Editing a nanobody against ribosomal silencing factor RsfS

The surface this nanobody covered was a largely hydrophobic patch of strands, helices and loops, with several charged side chains among the aromatic ones. It belongs to ribosomal silencing factor RsfS from an unclassified Candidatus Omnitrophota bacterium. All structures and outcomes here were computed by a prediction model, not measured.

Target sequence: MAAKKKVTLGKTITGKEKALKILSFALGKKAQDPIIIDIRSLSHFCDYFILCSGTSQRHARAIYEEVIKSSKKNKIGIHHCENDSSSSWLLVDYYDIIMHIFTEESREFYGIERLWREAKRIRIPKKVLGNTEFNS

Starting nanobody: QVQLVETGGGLVQPGGSLKLSCAASGSVDRIMLMGWYRQAPGKQRELVATMAFTGGIDSEDSVKGRFTISRDNAKNTVYLQMNSLKPEDTAVYYCNAVQIFGGVKDYWGQGTQVTVSS

Numbering runs sequentially along each chain, without an antibody scheme. At the start, the binder's CDR1 placed Met32 among target aromatics, and its Arg30 formed a salt bridge with target Asp93. CDR2 covered the region of target Phe45 and Trp116, while CDR3 lay across target Trp89, Leu91 and Tyr110. Each candidate was made from the current lead, initially this design, and compared with it.

With Thr54Met+Gly103Asn in place, predicted binding fell. In CDR2, methionine still touched target Leu42, but it has no hydroxyl, and the threonine's hydrogen bond to target Trp116 disappeared. Binder Phe53 also left target Ser43 and Phe49. These losses may have outweighed the closer contact that the CDR3 asparagine made with target Glu82.

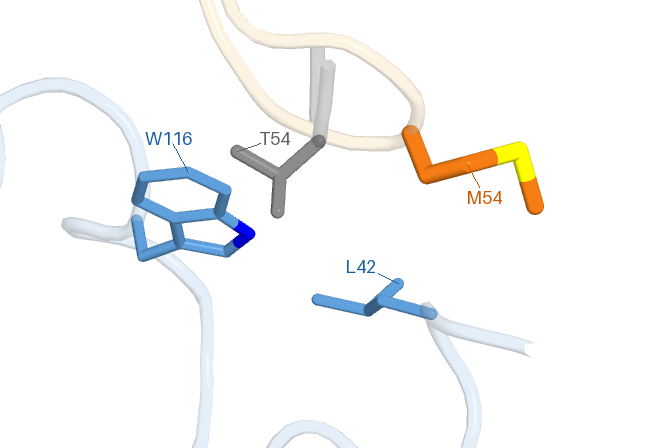
Thr54Met beside target Leu42 and Trp116, with the old side chain gray, the new one orange and target residues blue. In every panel, a dashed line is a polar contact in that particular model; the text follows the consensus of the predictions, so the two can differ.

For Gly102Arg, the computed verdict was roughly neutral. This CDR3 glycine had made a backbone hydrogen bond to target His80, whereas arginine rested against that histidine. One interaction apparently replaced another of similar worth, and the starting design remained the current lead.

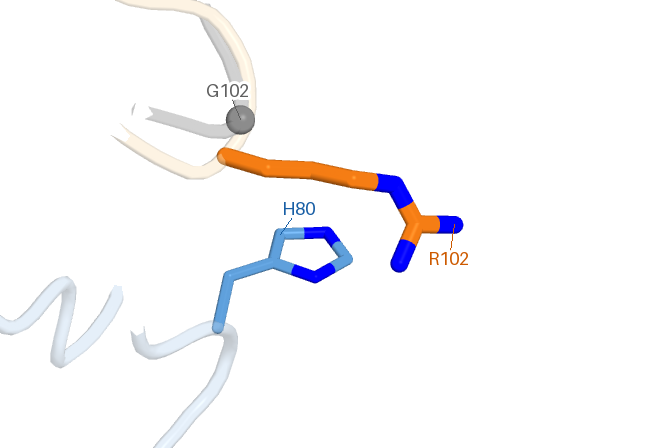
Gly102Arg beside target His80.

The predicted effect of Ala52Ile+Asp58Gln was weaker binding. Isoleucine reached target Leu115 as well as Trp116. Glutamine found a hydrogen bond to the backbone of target Gly111 but, being neutral, gave up the salt bridge to target Arg114. Binder Met32 and Thr54 also lost their interactions with target Trp116, so either crowding or the missing charge could have been responsible.

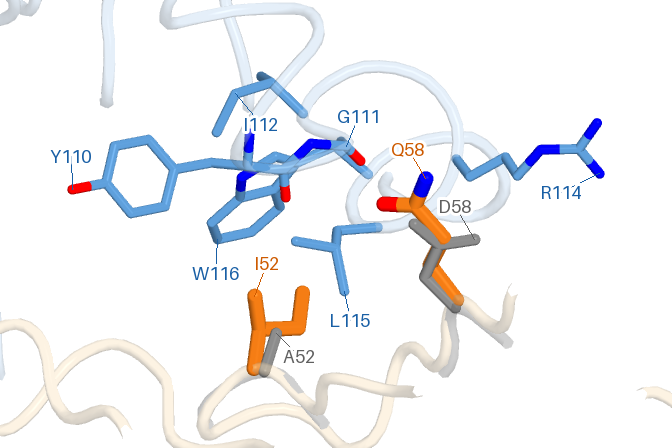
Ala52Ile+Asp58Gln with target Gly111, Arg114, Leu115 and Trp116.

Modelling Met32Leu suggested better binding to the target. Leucine kept methionine's contacts with target Phe49, Trp89 and Trp116 while dropping His100. CDR2 gained too: binder Ala52 met target Leu115, binder Phe53 met target Trp116, and the backbone of binder Ile57 hydrogen-bonded to target Arg117. The shorter, branched side chain probably fitted the aromatic cluster in a way that let its neighbours settle closer. This candidate became the current lead.

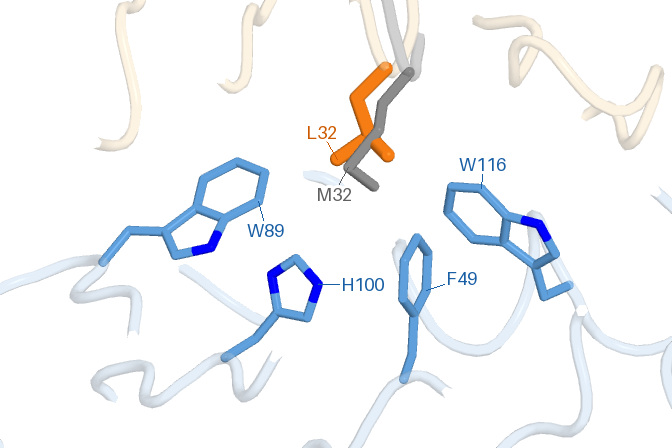
Met32Leu among target Phe49, Trp89, His100 and Trp116.

Leu32Ala+Phe53Leu was a large loss for predicted binding. Between them, the old side chains had covered target Ser43, Phe45, Phe49, Trp89 and Trp116, while their replacements reached only Phe45. Shrinking both presumably left the aromatic cluster underfilled, despite some new contacts from nearby binder residues.

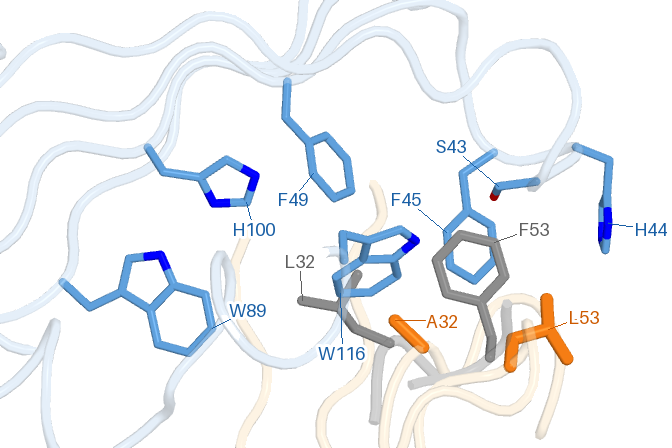
Leu32Ala+Phe53Leu with target Phe45, Phe49, Trp89 and Trp116.

With Asp58Tyr+Lys105Tyr in place, modelled binding fell sharply. Binder Tyr58 still lay against target Arg114 and Leu115 but could not form the salt bridge, and CDR2 lost its hydrogen bonds to target Trp116 and Arg117. Binder position 105 had only grazed target Glu82 and now had no steady partner. That made the aspartate's removal the likelier cause, though it was not tested alone.

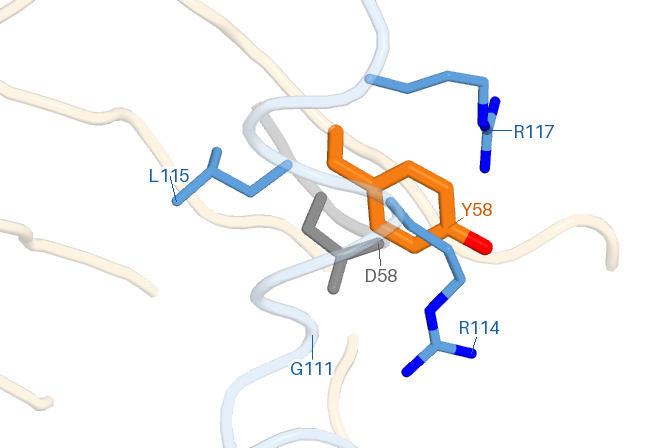
Asp58Tyr with target Gly111, Arg114, Leu115 and Arg117.

For Thr54Arg+Val104Ile, the computed verdict was a loss. The long, charged arginine kept neither the contact with target Leu42 nor the hydrogen bond to Trp116, and the nanobody shifted on the surface. The CDR3 isoleucine touched target Trp89 and Leu91 just as valine had, so suspicion fell mainly on the arginine.

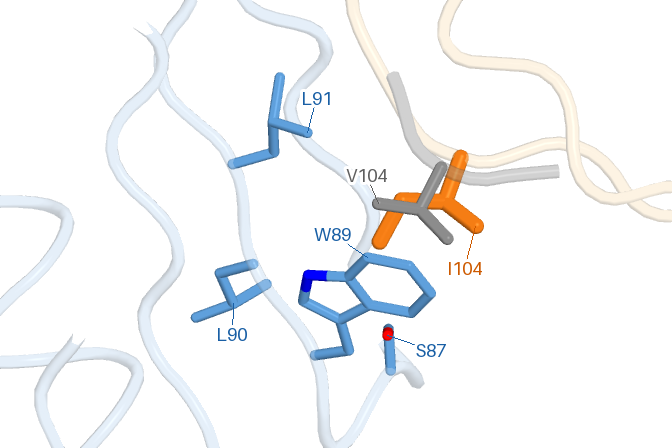
Val104Ile with target Ser87, Trp89, Leu90 and Leu91.

The expected effect of Val98Ile+Asp106His was stronger binding. In CDR3, isoleucine brought an extra carbon to the same partners, target Trp89 and Tyr110. Histidine stayed against that tyrosine without the aspartate's hydrogen bond, and binder Leu33 gained contact with target Trp116. Snugger packing against the rings may have outweighed further hydrogen bonds lost at target Phe109 and Arg117, but neither edit could be credited separately. Both entered the current lead.

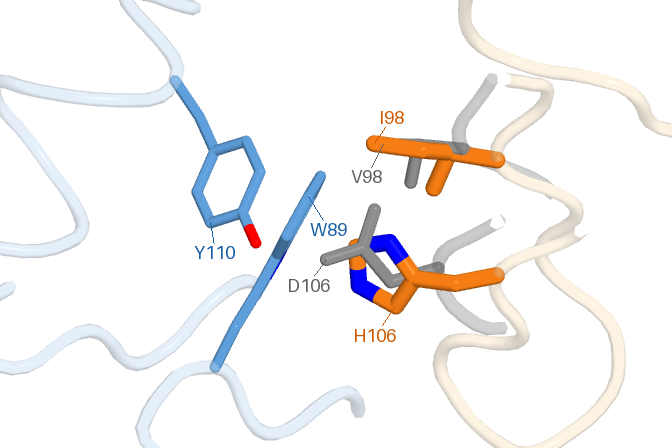
Val98Ile+Asp106His with target Trp89 and Tyr110.

Modelling Gly56Phe+Gly102Leu suggested poorer binding. The CDR2 phenylalanine spread over target Leu42, Leu115, Trp116, Glu118 and Ala119, where glycine had hardly made contact. However, binder Thr54 lost its hydrogen bond to target Trp116, and binder position 102 exchanged a backbone hydrogen bond with target Glu82 for one with His80. The extra coverage apparently did not repay these rearrangements.

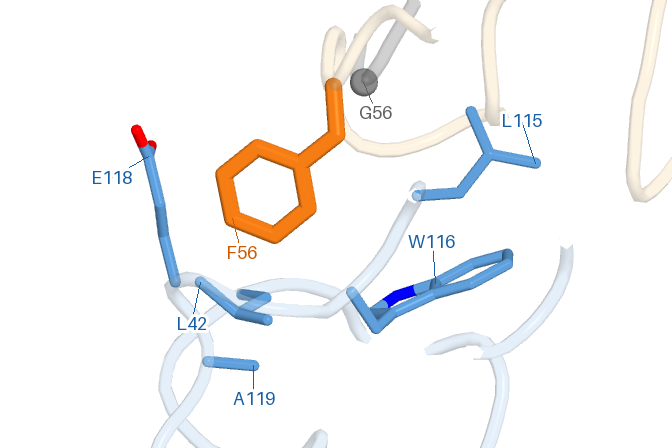
Gly56Phe with target Leu42, Leu115, Trp116, Glu118 and Ala119.

Leu32Trp was a large loss for predicted binding. The nanobody could no longer be placed reliably on the target, so there were no new contacts to read. Most likely the space between target Phe49, Trp89 and Trp116, which had accepted methionine and leucine, was too tight for a rigid double ring.

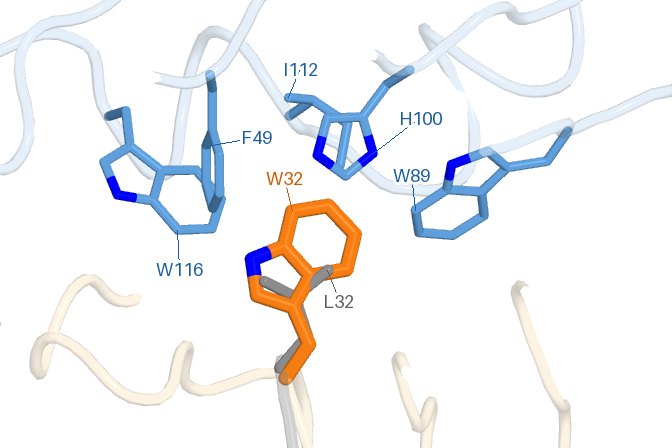
Leu32Trp with target Phe49, Trp89, His100, Ile112 and Trp116.

With Leu32Gln+Ile98Thr in place, predicted binding dropped steeply, and again no trustworthy binding arrangement emerged. Both edits put polar groups where hydrocarbon had met target Trp89 and its aromatic neighbours. Burying such groups without hydrogen-bond partners is costly, which offered a plausible explanation.

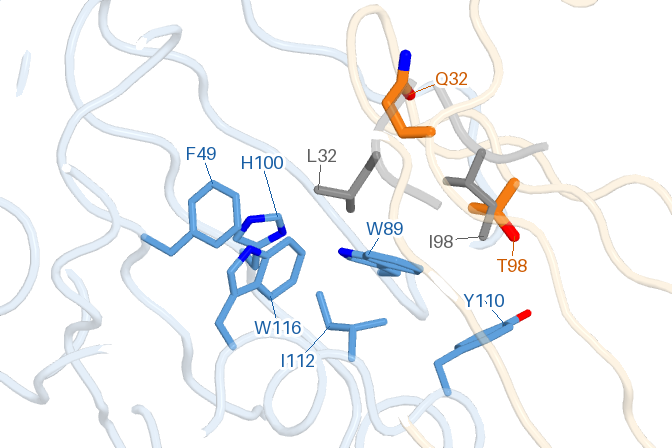
Leu32Gln+Ile98Thr with target Phe49, Trp89, Tyr110 and Trp116.

For Leu32Thr+Phe53Tyr, the computed verdict was a heavy loss. Of leucine's partners, threonine retained only target Trp116. Tyrosine hydrogen-bonded to target Ser43 and kept Phe45, but left Phe49 and Trp116, while binder Arg30 lost its salt bridge to target Asp93. A new polar contact seemed a poor trade for filling the aromatic cluster.

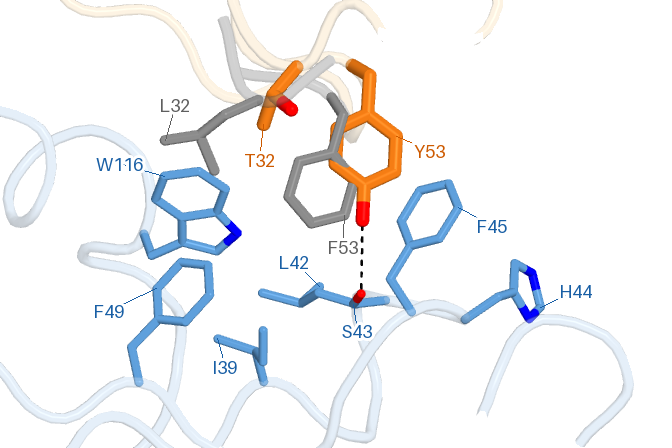
Leu32Thr+Phe53Tyr with target Ser43, Phe45, Phe49 and Trp116.

The predicted effect of Ile57Thr+Phe101Arg was stronger binding. Binder position 57 only brushed target Leu115 and Arg117 before and after, and binder position 101 went from grazing target His79 to having no steady partner, so their own contacts did not explain the gain. Elsewhere, binder Leu47 in the framework met target Phe109, and binder Gly103 formed a hydrogen bond with target Glu82, backbone to backbone. The pair was carried into the current lead.

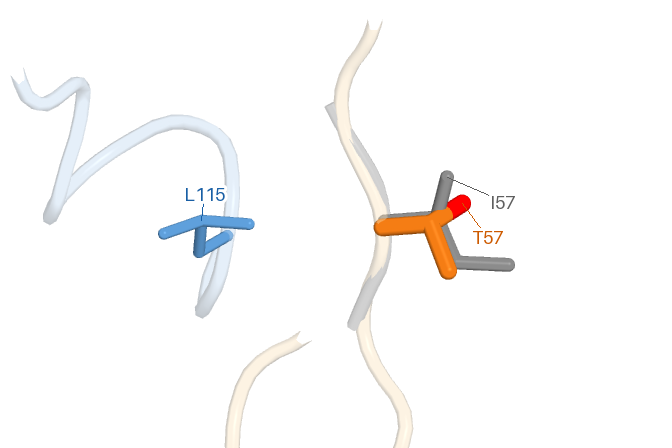
Ile57Thr beside target Leu115.

Modelling Arg30Pro+Thr50Asp suggested much poorer binding. Proline kept contact with target Phe45 but gave up the salt bridge to Asp93, while aspartate pressed a charge against target Leu115, which threonine had scarcely reached. The nanobody shifted, and its Leu32 and Leu33 came off target Trp89 and Trp116 respectively. Binder Arg101 took over the salt bridge, evidently without making up for the disruption.

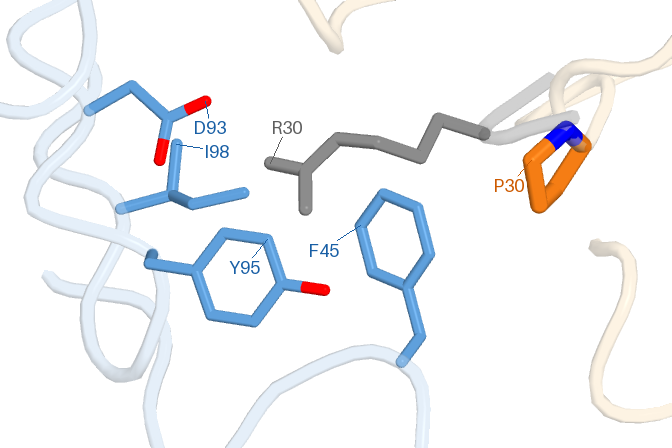
Arg30Pro with target Phe45, Asp93, Tyr95 and Ile98.

Ile31Leu+Ala52Phe was a large loss for modelled binding. Binder position 31 only skimmed target Phe45 either way. The phenylalanine lay against target Gly111, Ile112 and Leu115 instead of alanine's partner, Trp116, and binder Leu32 and Leu33 lost that tryptophan too. The ring probably acted as a wedge that held CDR1 away.

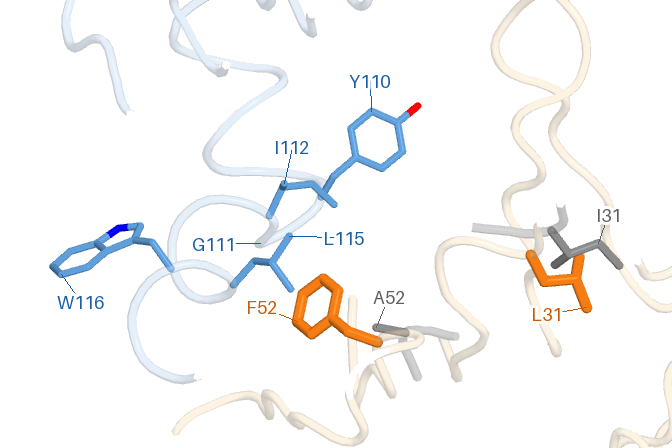
Ile31Leu+Ala52Phe with target Gly111, Ile112, Leu115 and Trp116.

With Ala52Pro+Phe53Ala in place, predicted binding fell a long way. Proline kept target Trp116 and added Leu115, but alanine made no lasting contact where phenylalanine had spanned target Ile39, Ser43, Phe45, Phe49 and Trp116. The missing ring was the likeliest cause, although proline may also have constrained the loop.

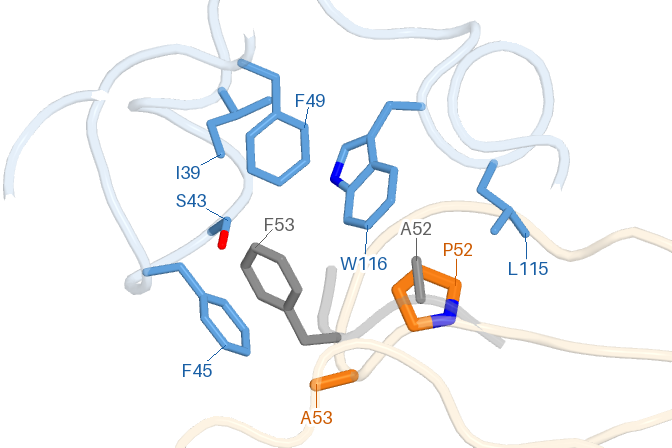
Ala52Pro+Phe53Ala with target Ile39, Ser43, Phe45, Phe49, Leu115 and Trp116.

The best design overall carried Met32Leu+Ile57Thr+Val98Ile+Phe101Arg+Asp106His. It was predicted to bind far better than the start, with a confidently modelled interface.

Final sequence: QVQLVETGGGLVQPGGSLKLSCAASGSVDRILLMGWYRQAPGKQRELVATMAFTGGTDSEDSVKGRFTISRDNAKNTVYLQMNSLKPEDTAVYYCNAIQIRGGVKHYWGQGTQVTVSS

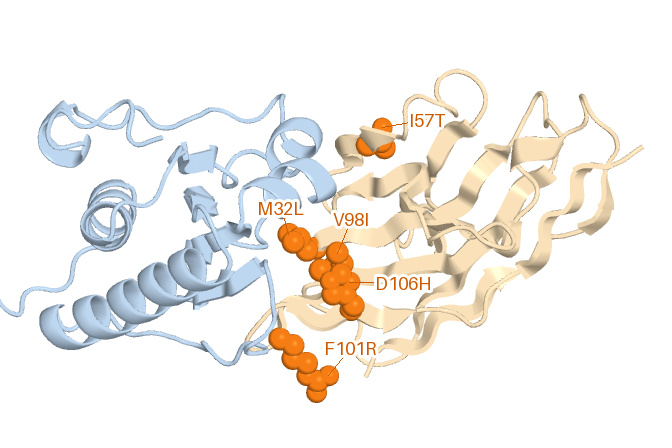
The final complex, with the target pale blue, the binder pale orange and side chains that differ from the start as orange spheres.

Against this target, the predictions favored hydrophobic side chains sized to its aromatic cluster. The clearest case was binder position 32, facing target Phe49, Trp89 and Trp116, where single edits put leucine above methionine and tryptophan far below leucine. Paired edits suggested, less certainly, a phenylalanine at binder position 53, a small alanine at 52, and isoleucine at 98 together with histidine at 106 over target Tyr110. Binder Leu33, Ile100 and Val104 extended this packing, and framework Tyr37 and Leu47 covered target Phe109.

Around that core, the predictions favored keeping binder Arg30 for target Asp93, binder Asp58 for target Arg114, and binder Thr54 for its hydrogen bond to target Trp116. Polar residues at the binder's peripheral positions 57 and 101 were favored as a pair. The designs to avoid, by these predictions, were those that shrank the core side chains or made them polar, added bulk at binder position 32, 52 or 56, or gave up those salt bridges and the threonine's hydrogen bond.